# Side-chain swaps in a nanobody against acylphosphatase

A glutamate sits on a helix of an acylphosphatase from Alphaproteobacteria, within reach of both a leucine and a tyrosine of the starting nanobody. Around it, the site takes in more of the helix, neighbouring strands and a stretch of loop.

Target sequence: MHNETTLTGVLVTGKVQGVNYRAWTQEEARSRGLRGWVRNEADGSVRAVLSGPEEAVADMLRAMEKGPPAAKVARVEPEPAEAPDQDGFEILR

Starting nanobody: QLQLVESGGGLVQAGGSMRLSCAASRNIATWEVGWHRQAPGKQRELVAKIRGTTTTYADSVKGRFTISRDNTKNTVYLQMNSLKVEDTAVYYCAALNIPNLLYYWGQGTQVTVSS

Structure prediction before any mutation:
Amino acid sequence: MHNETTLTGVLVTGKVQGVNYRAWTQEEARSRGLRGWVRNEADGSVRAVLSGPEEAVADMLRAMEKGPPAAKVARVEPEPAEAPDQDGFEILR
Amino acid sequence: QLQLVESGGGLVQAGGSMRLSCAASRNIATWEVGWHRQAPGKQRELVAKIRGTTTTYADSVKGRFTISRDNTKNTVYLQMNSLKVEDTAVYYCAALNIPNLLYYWGQGTQVTVSS
């Protein structure tokens, strides 16, 4: 059971706020069937939690390194995360 | 694909010791592996992690807990000494494949410290 689903948090830095990054992330994650969320942080970074099949999460992480056209992603740093409460993928405030 | 199986949890008296094991289904020698814990009503917190020979500990467990690994067994251990009631939690093993940025989690093992 737990080997079929990975759960990864990430902190994304660079020019990643004000460039449609959260909306893009939600769309891409939903298209991959992933659960989780994405949020802007006060320091200008974007934080996300991704839960789902290993290959889908890995593919999503690769996409997040590029982001939407207006973004300039400097780093995608992994971090531990708690499981999301809901089944979908949501933008948090 | 990676499976992590924790073992060694249970009930222990305050002041006692316990060793948790996290067995991996494949080679994790180059991975970052850590133990996290979550008490009821609290957020999950890092307890200890190891990457290569570098170890990191939460302040609340320094000097009492030791993380180690045996790469010949694909196993990471958490030796917990001088246990306190406050150490009561579900303990989770987490492994990070650094190049792929993927975190894998075990199912958790309950540790209960009674006074």
């Amino acid at each position: 059971m737990h080997n079929e689903t990975t759960l990864t948090g990430v902190l994304v830095t660079g020019k990643v706020q004000g460039v449609n990054y959260r909306a893009w992330t939600q769309e891409e994650a939903r298209s991959r069937g992933l659960r989780g969320w994405v949020r802007n942080e006060a320091d200008g970074s974007v934080r996300a939690v991704l839960s789902g099949p290993e290959e889908a999460v890995a593919d999503m992480l690769r996409a997040m390194e590029k982001g939407p056209p207006a973004a300039k992603v400097a780093r995608v740093e992994p971090e531990p995360a708690e499981a999301p409460d809901q089944d979908g993928f949501e933008i948090l405030r | 694909q990676l499976q992590l199986v924790e073992s060694g949890g249970g009930l222990v008296q305050a002041g006692g010791s316990m060793r948790l094991s996290c067995a991996a289904s494949r080679n994790i020698a180059t991975w970052e592996v850590g133990w996290h814990r979550q008490a009821p009503g609290k957020q999950r917190e890092l307890v200890a992690k190891i990457r290569g020979t570098t170890t990191t500990y939460a302040d609340s467990v320094k000097g009492r807990f030791t993380i180690s690994r045996d790469n010949t067994k694909n196993t990471v251990y958490l030796q917990m000494n001088s246990l306190k009631v406050e150490d009561t939690a579900v303990y989770y093993c987490a492994a990070l494949n650094i190049p792929n940025l993927l975190y894998y989690w075990g199912q958790g093992t309950q540790v209960t410290v009674s006074s």

All structures and binding outcomes here were computed, and none was measured. Each mutant was made from the best design so far, called the incumbent, and compared with it. Residues are numbered sequentially along each chain, not by an antibody scheme, and every swap was made in the binder.

## Y104N

Y104, in the binder's CDR3 loop, lay against target T6 and hydrogen-bonded to that helical glutamate, E54. With asparagine in its place, predicted affinity was far lower.

The mutant could not be placed reliably on the target. Asparagine can form hydrogen bonds, but it was probably too short to reach E54 and had no ring to cover T6.

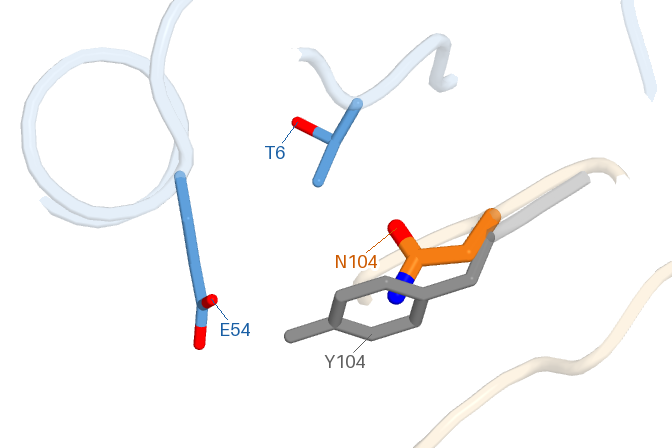
Y104N laid onto the incumbent's pose, with the old side chain in gray, the new one in orange, and target T6 and E54 in blue. These views use one predicted model apiece and draw its polar contacts as dashes; the discussion ignores those that don't recur across predictions.

## N100R

N100 in CDR3 only grazed target L61. Swapping it for arginine gave far higher predicted affinity, and this mutant became the incumbent.

R100 formed salt bridges with target E54 and E55. It also came near the like-charged target R62, and binder L102 lost its contact with E54. Pairing a long, positive side chain with the helix's glutamates apparently outweighed any cost of those changes.

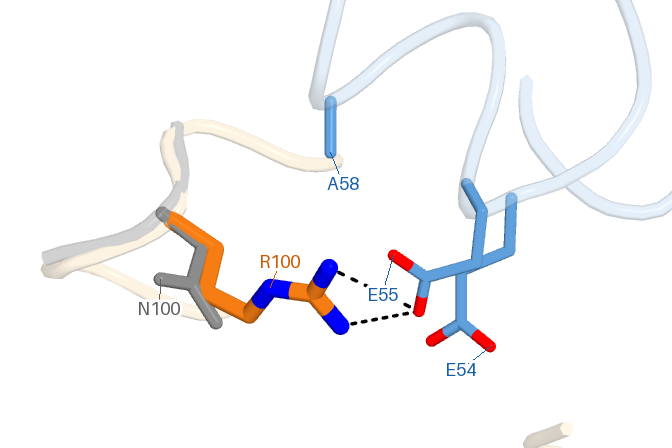
N100R beside target E54, E55 and A58.

## Y103I

The backbone of CDR3 residue Y103 hydrogen-bonded to target T8 and to the backbone of L7, while the residue rested against T8, P78, E79 and P80. Isoleucine here left predicted affinity far lower.

No dependable binding pose emerged. Isoleucine has the same backbone groups, which suggests that the side chain mattered. Aromatic rings stack well against prolines, and a short, branched chain offers no comparable flat face.

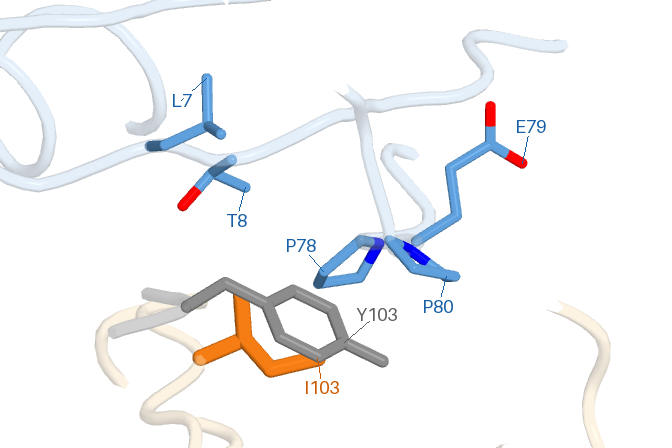
Y103I among target L7, T8, P78, E79 and P80.

## R51Y and L101R

This mutant combined R51Y in CDR2 with L101R in CDR3. R51 had no consistent contact with the target, while L101 touched target P78. Predicted affinity was higher, and both swaps joined N100R in the new incumbent.

R101 kept the P78 contact, lay against target L61, formed a salt bridge with E65 and hydrogen-bonded to the backbone of V76. Elsewhere, binder Q38 gained a hydrogen bond to target E82, and binder L102 touched E54 again. Arginine's hydrocarbon stem can pack somewhat as leucine does while its tip reaches polar partners. Since Y51 did not engage the target, L101R was the likelier cause, although neither swap was tested alone.

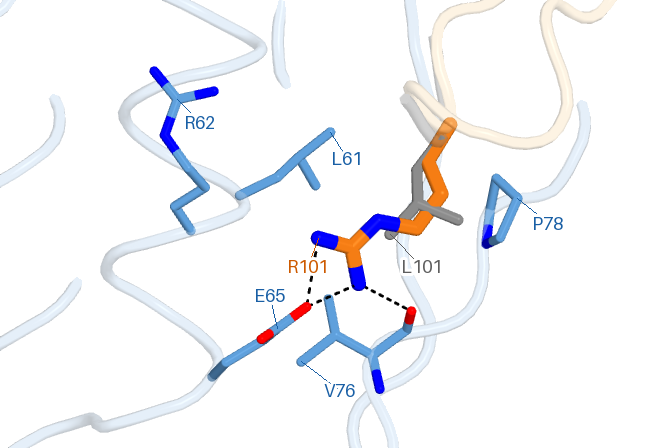
L101R with target L61, R62, E65, V76 and P78.

## Y103K

Lysine replaced Y103, which still spanned target T8 and the stretch from P78 to P80. The result was a much lower predicted affinity.

The model found no convincing arrangement for the complex. Lysine might in principle have paired with target E79, but a thin, flexible chain was presumably a poor substitute for a ring against the prolines.

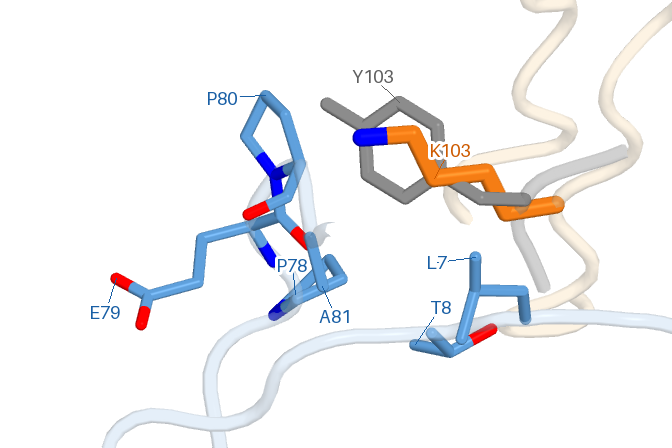
Y103K overlaid on the incumbent's pose, near target L7, T8 and P78 to A81.

## L102K

L102 in CDR3 nestled against E54, V57 and A58 on the target helix. When it became lysine, predicted affinity fell far below the incumbent's.

The mutant's position on the target was uncertain. V57 and A58 offer a nonpolar surface, and pressing a charge against it would probably cost more in lost hydration than nearby E54 could repay.

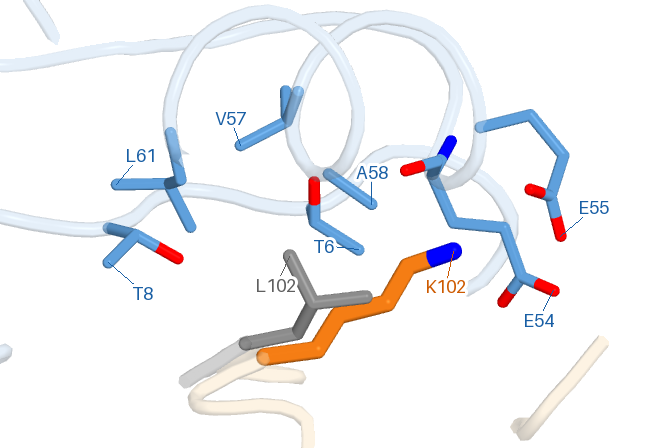
L102K overlaid on the incumbent's pose, with target residues including E54, V57, A58 and L61.

## N97D

N97 lay in CDR3 but had no lasting contact with the target. Aspartate left predicted affinity about the same, and the swap was not kept.

D97 found no partner either. An added negative charge seemed tolerable at this distance from the target's glutamates.

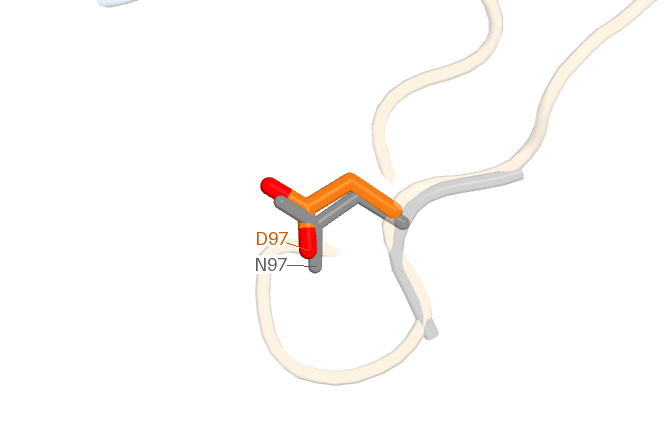
N97D, with no target residue close enough to be drawn.

## R101T and L102N

Threonine replaced R101, which contacted target L61, E65, V76 and P78, and asparagine replaced L102, which touched E54, V57 and A58. Together they made predicted affinity far lower.

No trustworthy pose was obtained. The small polar residues probably gave up both the reach to E65 and the nonpolar packing on the helix, though the loss could not be divided between them.

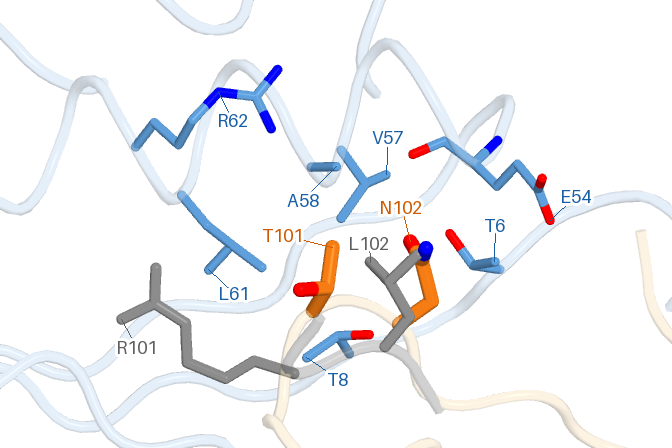
R101T and L102N overlaid on the incumbent's pose, with target residues including E54, V57, A58, L61 and R62.

## R100H

R100, the salt-bridge partner of target E54 and E55, was swapped for histidine. Predicted affinity came out lower.

H100 merely brushed target L61, as the original asparagine had. Histidine is shorter than arginine and mostly uncharged at neutral pH, which likely explains why the salt bridges disappeared.

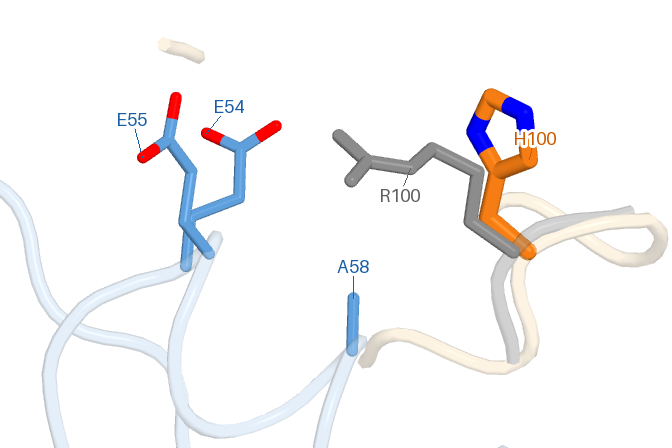
R100H beside target E54, E55 and A58.

## R100Q and L102M

Here glutamine replaced R100, which paired with target E54 and E55, and methionine replaced L102, which sat against E54, V57 and A58. This mutant had lower predicted affinity than the incumbent.

Q100 made only glancing contact with E54 and L61. M102 kept the leucine's contacts and added target L61, while binder R101 lost its own contact with that residue. The missing charge at position 100 was a plausible cause, in line with R100H, but methionine's own effect remained unknown.

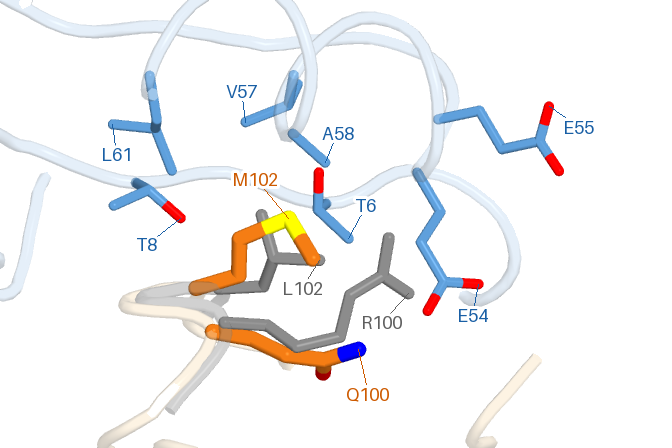
R100Q and L102M with target residues including E54, E55, V57, A58 and L61.

## Y103Q

Glutamine took the place of Y103 alongside target L7, T8 and P78 to P80. Predicted affinity dropped steeply.

The complex had no well-defined pose. Glutamine retains a polar tip, so the result suggested that hydrogen-bonding ability could not stand in for tyrosine's broad packing surface.

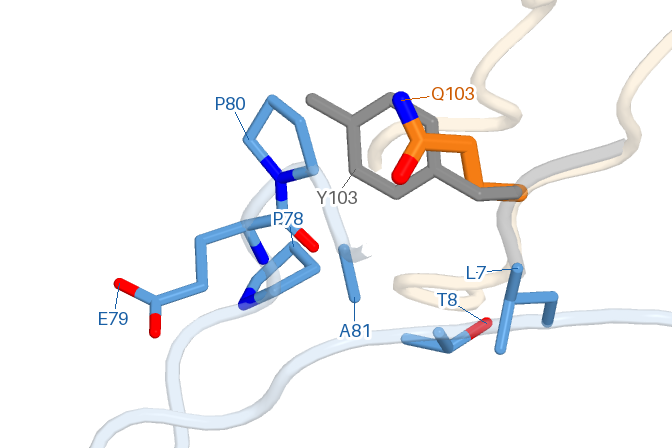
Y103Q overlaid on the incumbent's pose, near target L7, T8 and P78 to A81.

## Y103L

The same tyrosine, lying across target T8 and the proline stretch, was changed to leucine. Predicted affinity was again far lower.

No contacts could be assigned with confidence. As with isoleucine, hydrophobic character alone appeared insufficient, perhaps because leucine is neither as long nor as flat as tyrosine.

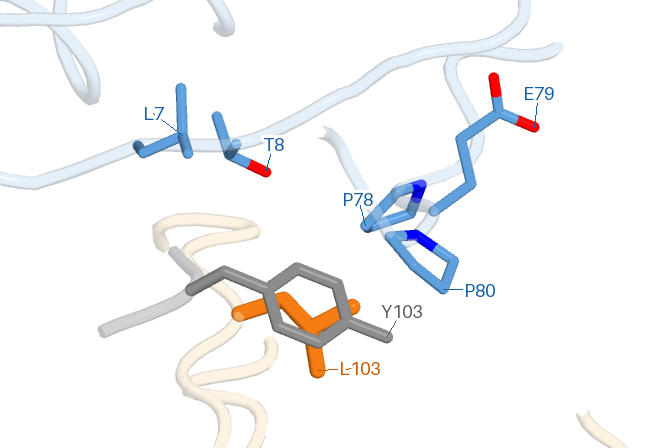
Y103L among target L7, T8, P78, E79 and P80.

## Y103H

Histidine put a different aromatic ring where Y103 met target T8, P78, E79 and P80. It too gave far lower predicted affinity.

The mutant did not settle into a reliable pose. Histidine's ring is smaller and more polar, so all the swaps at this position were consistent with a need for a large aromatic face. Phenylalanine and tryptophan were not tried, leaving the role of the hydroxyl open.

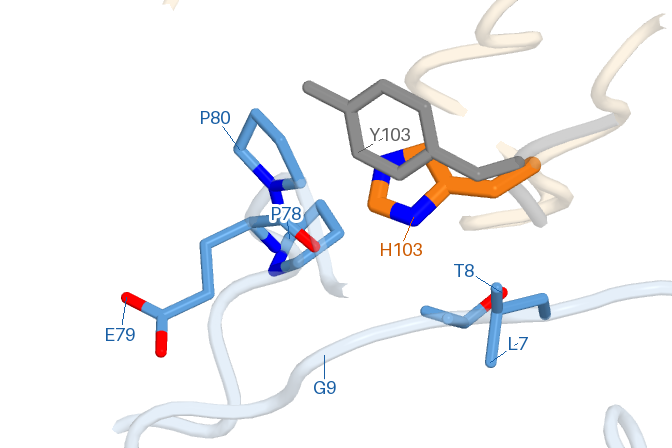
Y103H overlaid on the incumbent's pose, near target L7 to G9 and P78 to P80.

## L96R

L96, near the start of CDR3, leaned on target P78. An arginine there lowered predicted affinity by a wide margin.

No credible binding geometry was found. P78 offers no counter-charge, and binder R101 and Y103 already contacted it, so a longer, charged side chain may have crowded this nonpolar spot.

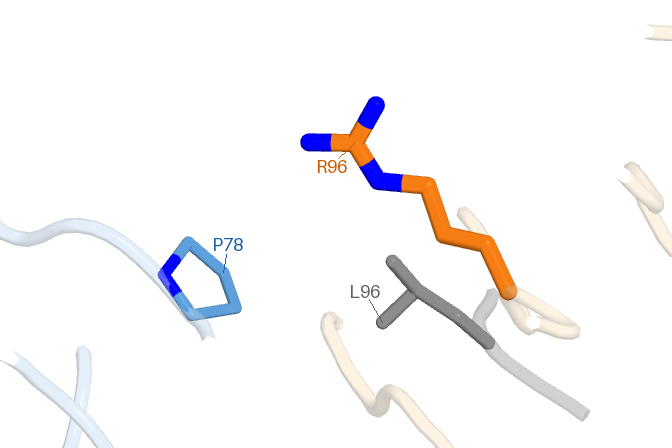
L96R next to target P78.

## R100D

Aspartate reversed the charge of R100, which had been paired with target E54 and E55. Predicted affinity was lower.

D100 only skimmed target L61, and the backbone of binder Q1 picked up a hydrogen bond to E54. The decline was of the same order as with histidine, suggesting that losing the salt bridges mattered more than any added repulsion.

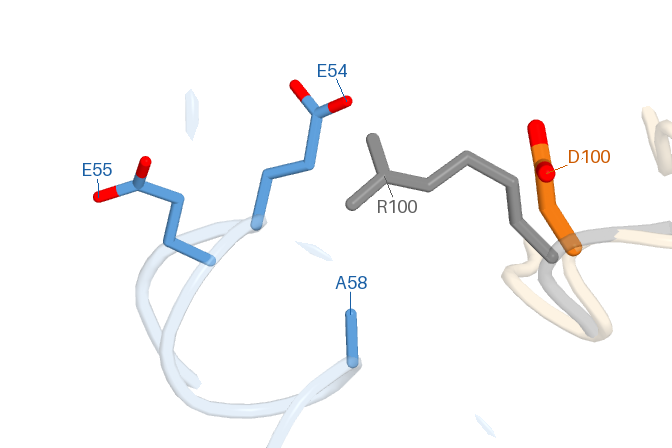
R100D beside target E54, E55 and A58.

## T30D and E32I

In CDR1, T30 became aspartate and E32 became isoleucine. Neither original residue touched the target consistently. Predicted affinity was essentially unchanged, so the incumbent stayed.

The new side chains also made no regular contact, probably because CDR3 and the framework did the binding in this pose.

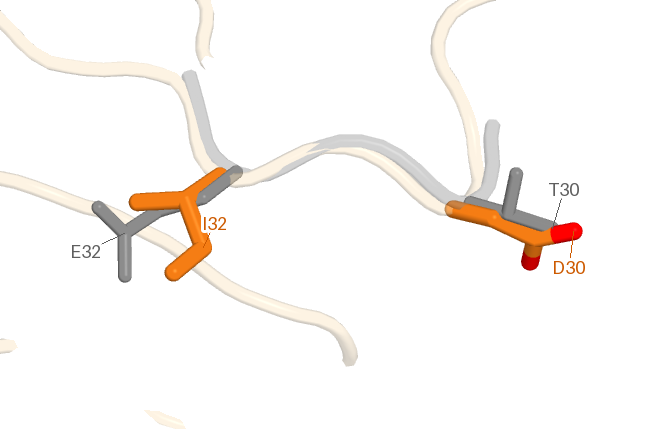
T30D and E32I, with no target residue near enough to be drawn.

## R100H and Y104K

Histidine replaced R100, the partner of target E54 and E55, while lysine replaced Y104, which touched T6 and hydrogen-bonded to E54. Predicted affinity for the pair was far lower.

The pose was too uncertain to interpret. R100H alone had caused a more moderate decline, which pointed to an additional cost from Y104K.

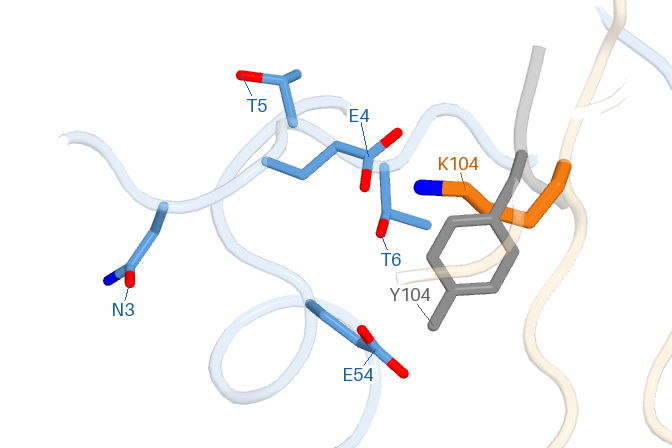
The Y104K swap of the double mutant, with target N3 to T6 and E54.

## Y104K

Lysine was next placed at position 104 on its own, replacing the tyrosine that contacted target T6 and E54. Even with R100 intact, predicted affinity was far lower.

This mutant did have an interpretable pose. K104 lay against T6, hydrogen-bonded to it and formed a salt bridge with E54, while binder R101 traded its packing against target L61 for packing against E65. These contacts looked favorable and did not explain the loss. One possibility, consistent with Y104N, is that the rigid ring helped hold CDR3 in shape.

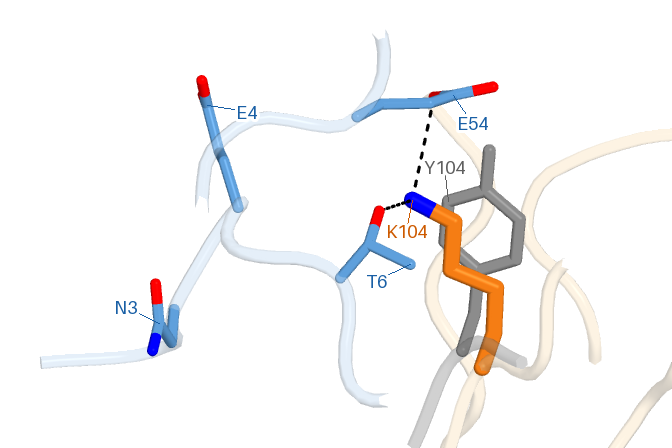
Y104K with target N3, E4, T6 and E54.

## The final design

The best design overall carried N100R, R51Y and L101R. Its predicted affinity was far higher than that of the starting nanobody, and its interface was modelled with confidence.

Final sequence: QLQLVESGGGLVQAGGSMRLSCAASRNIATWEVGWHRQAPGKQRELVAKIYGTTTTYADSVKGRFTISRDNTKNTVYLQMNSLKVEDTAVYYCAALNIPRRLYYWGQGTQVTVSS

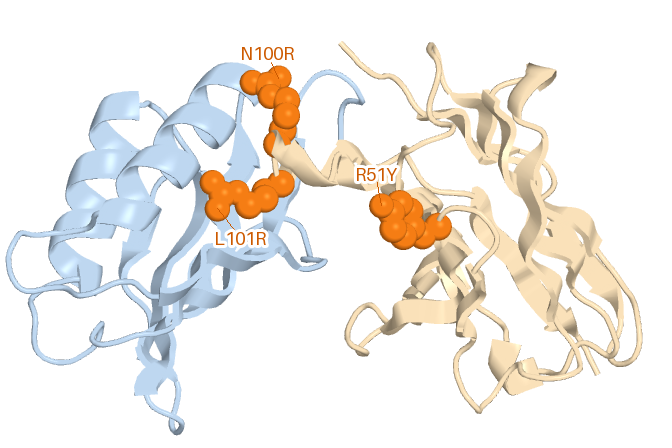
The whole final complex, with the target in pale blue, the binder in pale orange, and the side chains changed by R51Y, N100R and L101R as orange spheres.

## What this target wants from a binder

The predictions favored an interface carried by binder positions 100 to 104. Arginine suited position 100, where it reached target E54 and E55. It also appeared to suit position 101, where it combined packing with a salt bridge to E65, although that swap was only made together with R51Y. Leucine at 102 covered the helix's nonpolar V57 and A58, tyrosine at 103 lay across T8 and the prolines, and tyrosine at 104 linked T6 with E54.

Around this core, binder L96 supplied nonpolar contact with target P78. The framework also took part, with binder H36 against P80, W105 against L7 and P80, and Q38 and R44 at E82, though none of those framework residues was varied.

The predictions disfavored smaller or non-aromatic replacements for either tyrosine, loss of the positive charge at 100, and a positive charge at 96 or 102. The swaps tried at 30, 32 and 97 made little difference. Although the site is rich in glutamates, the favored design placed its added positive charges only where they could reach one without displacing a tyrosine or the leucines at 96 and 102.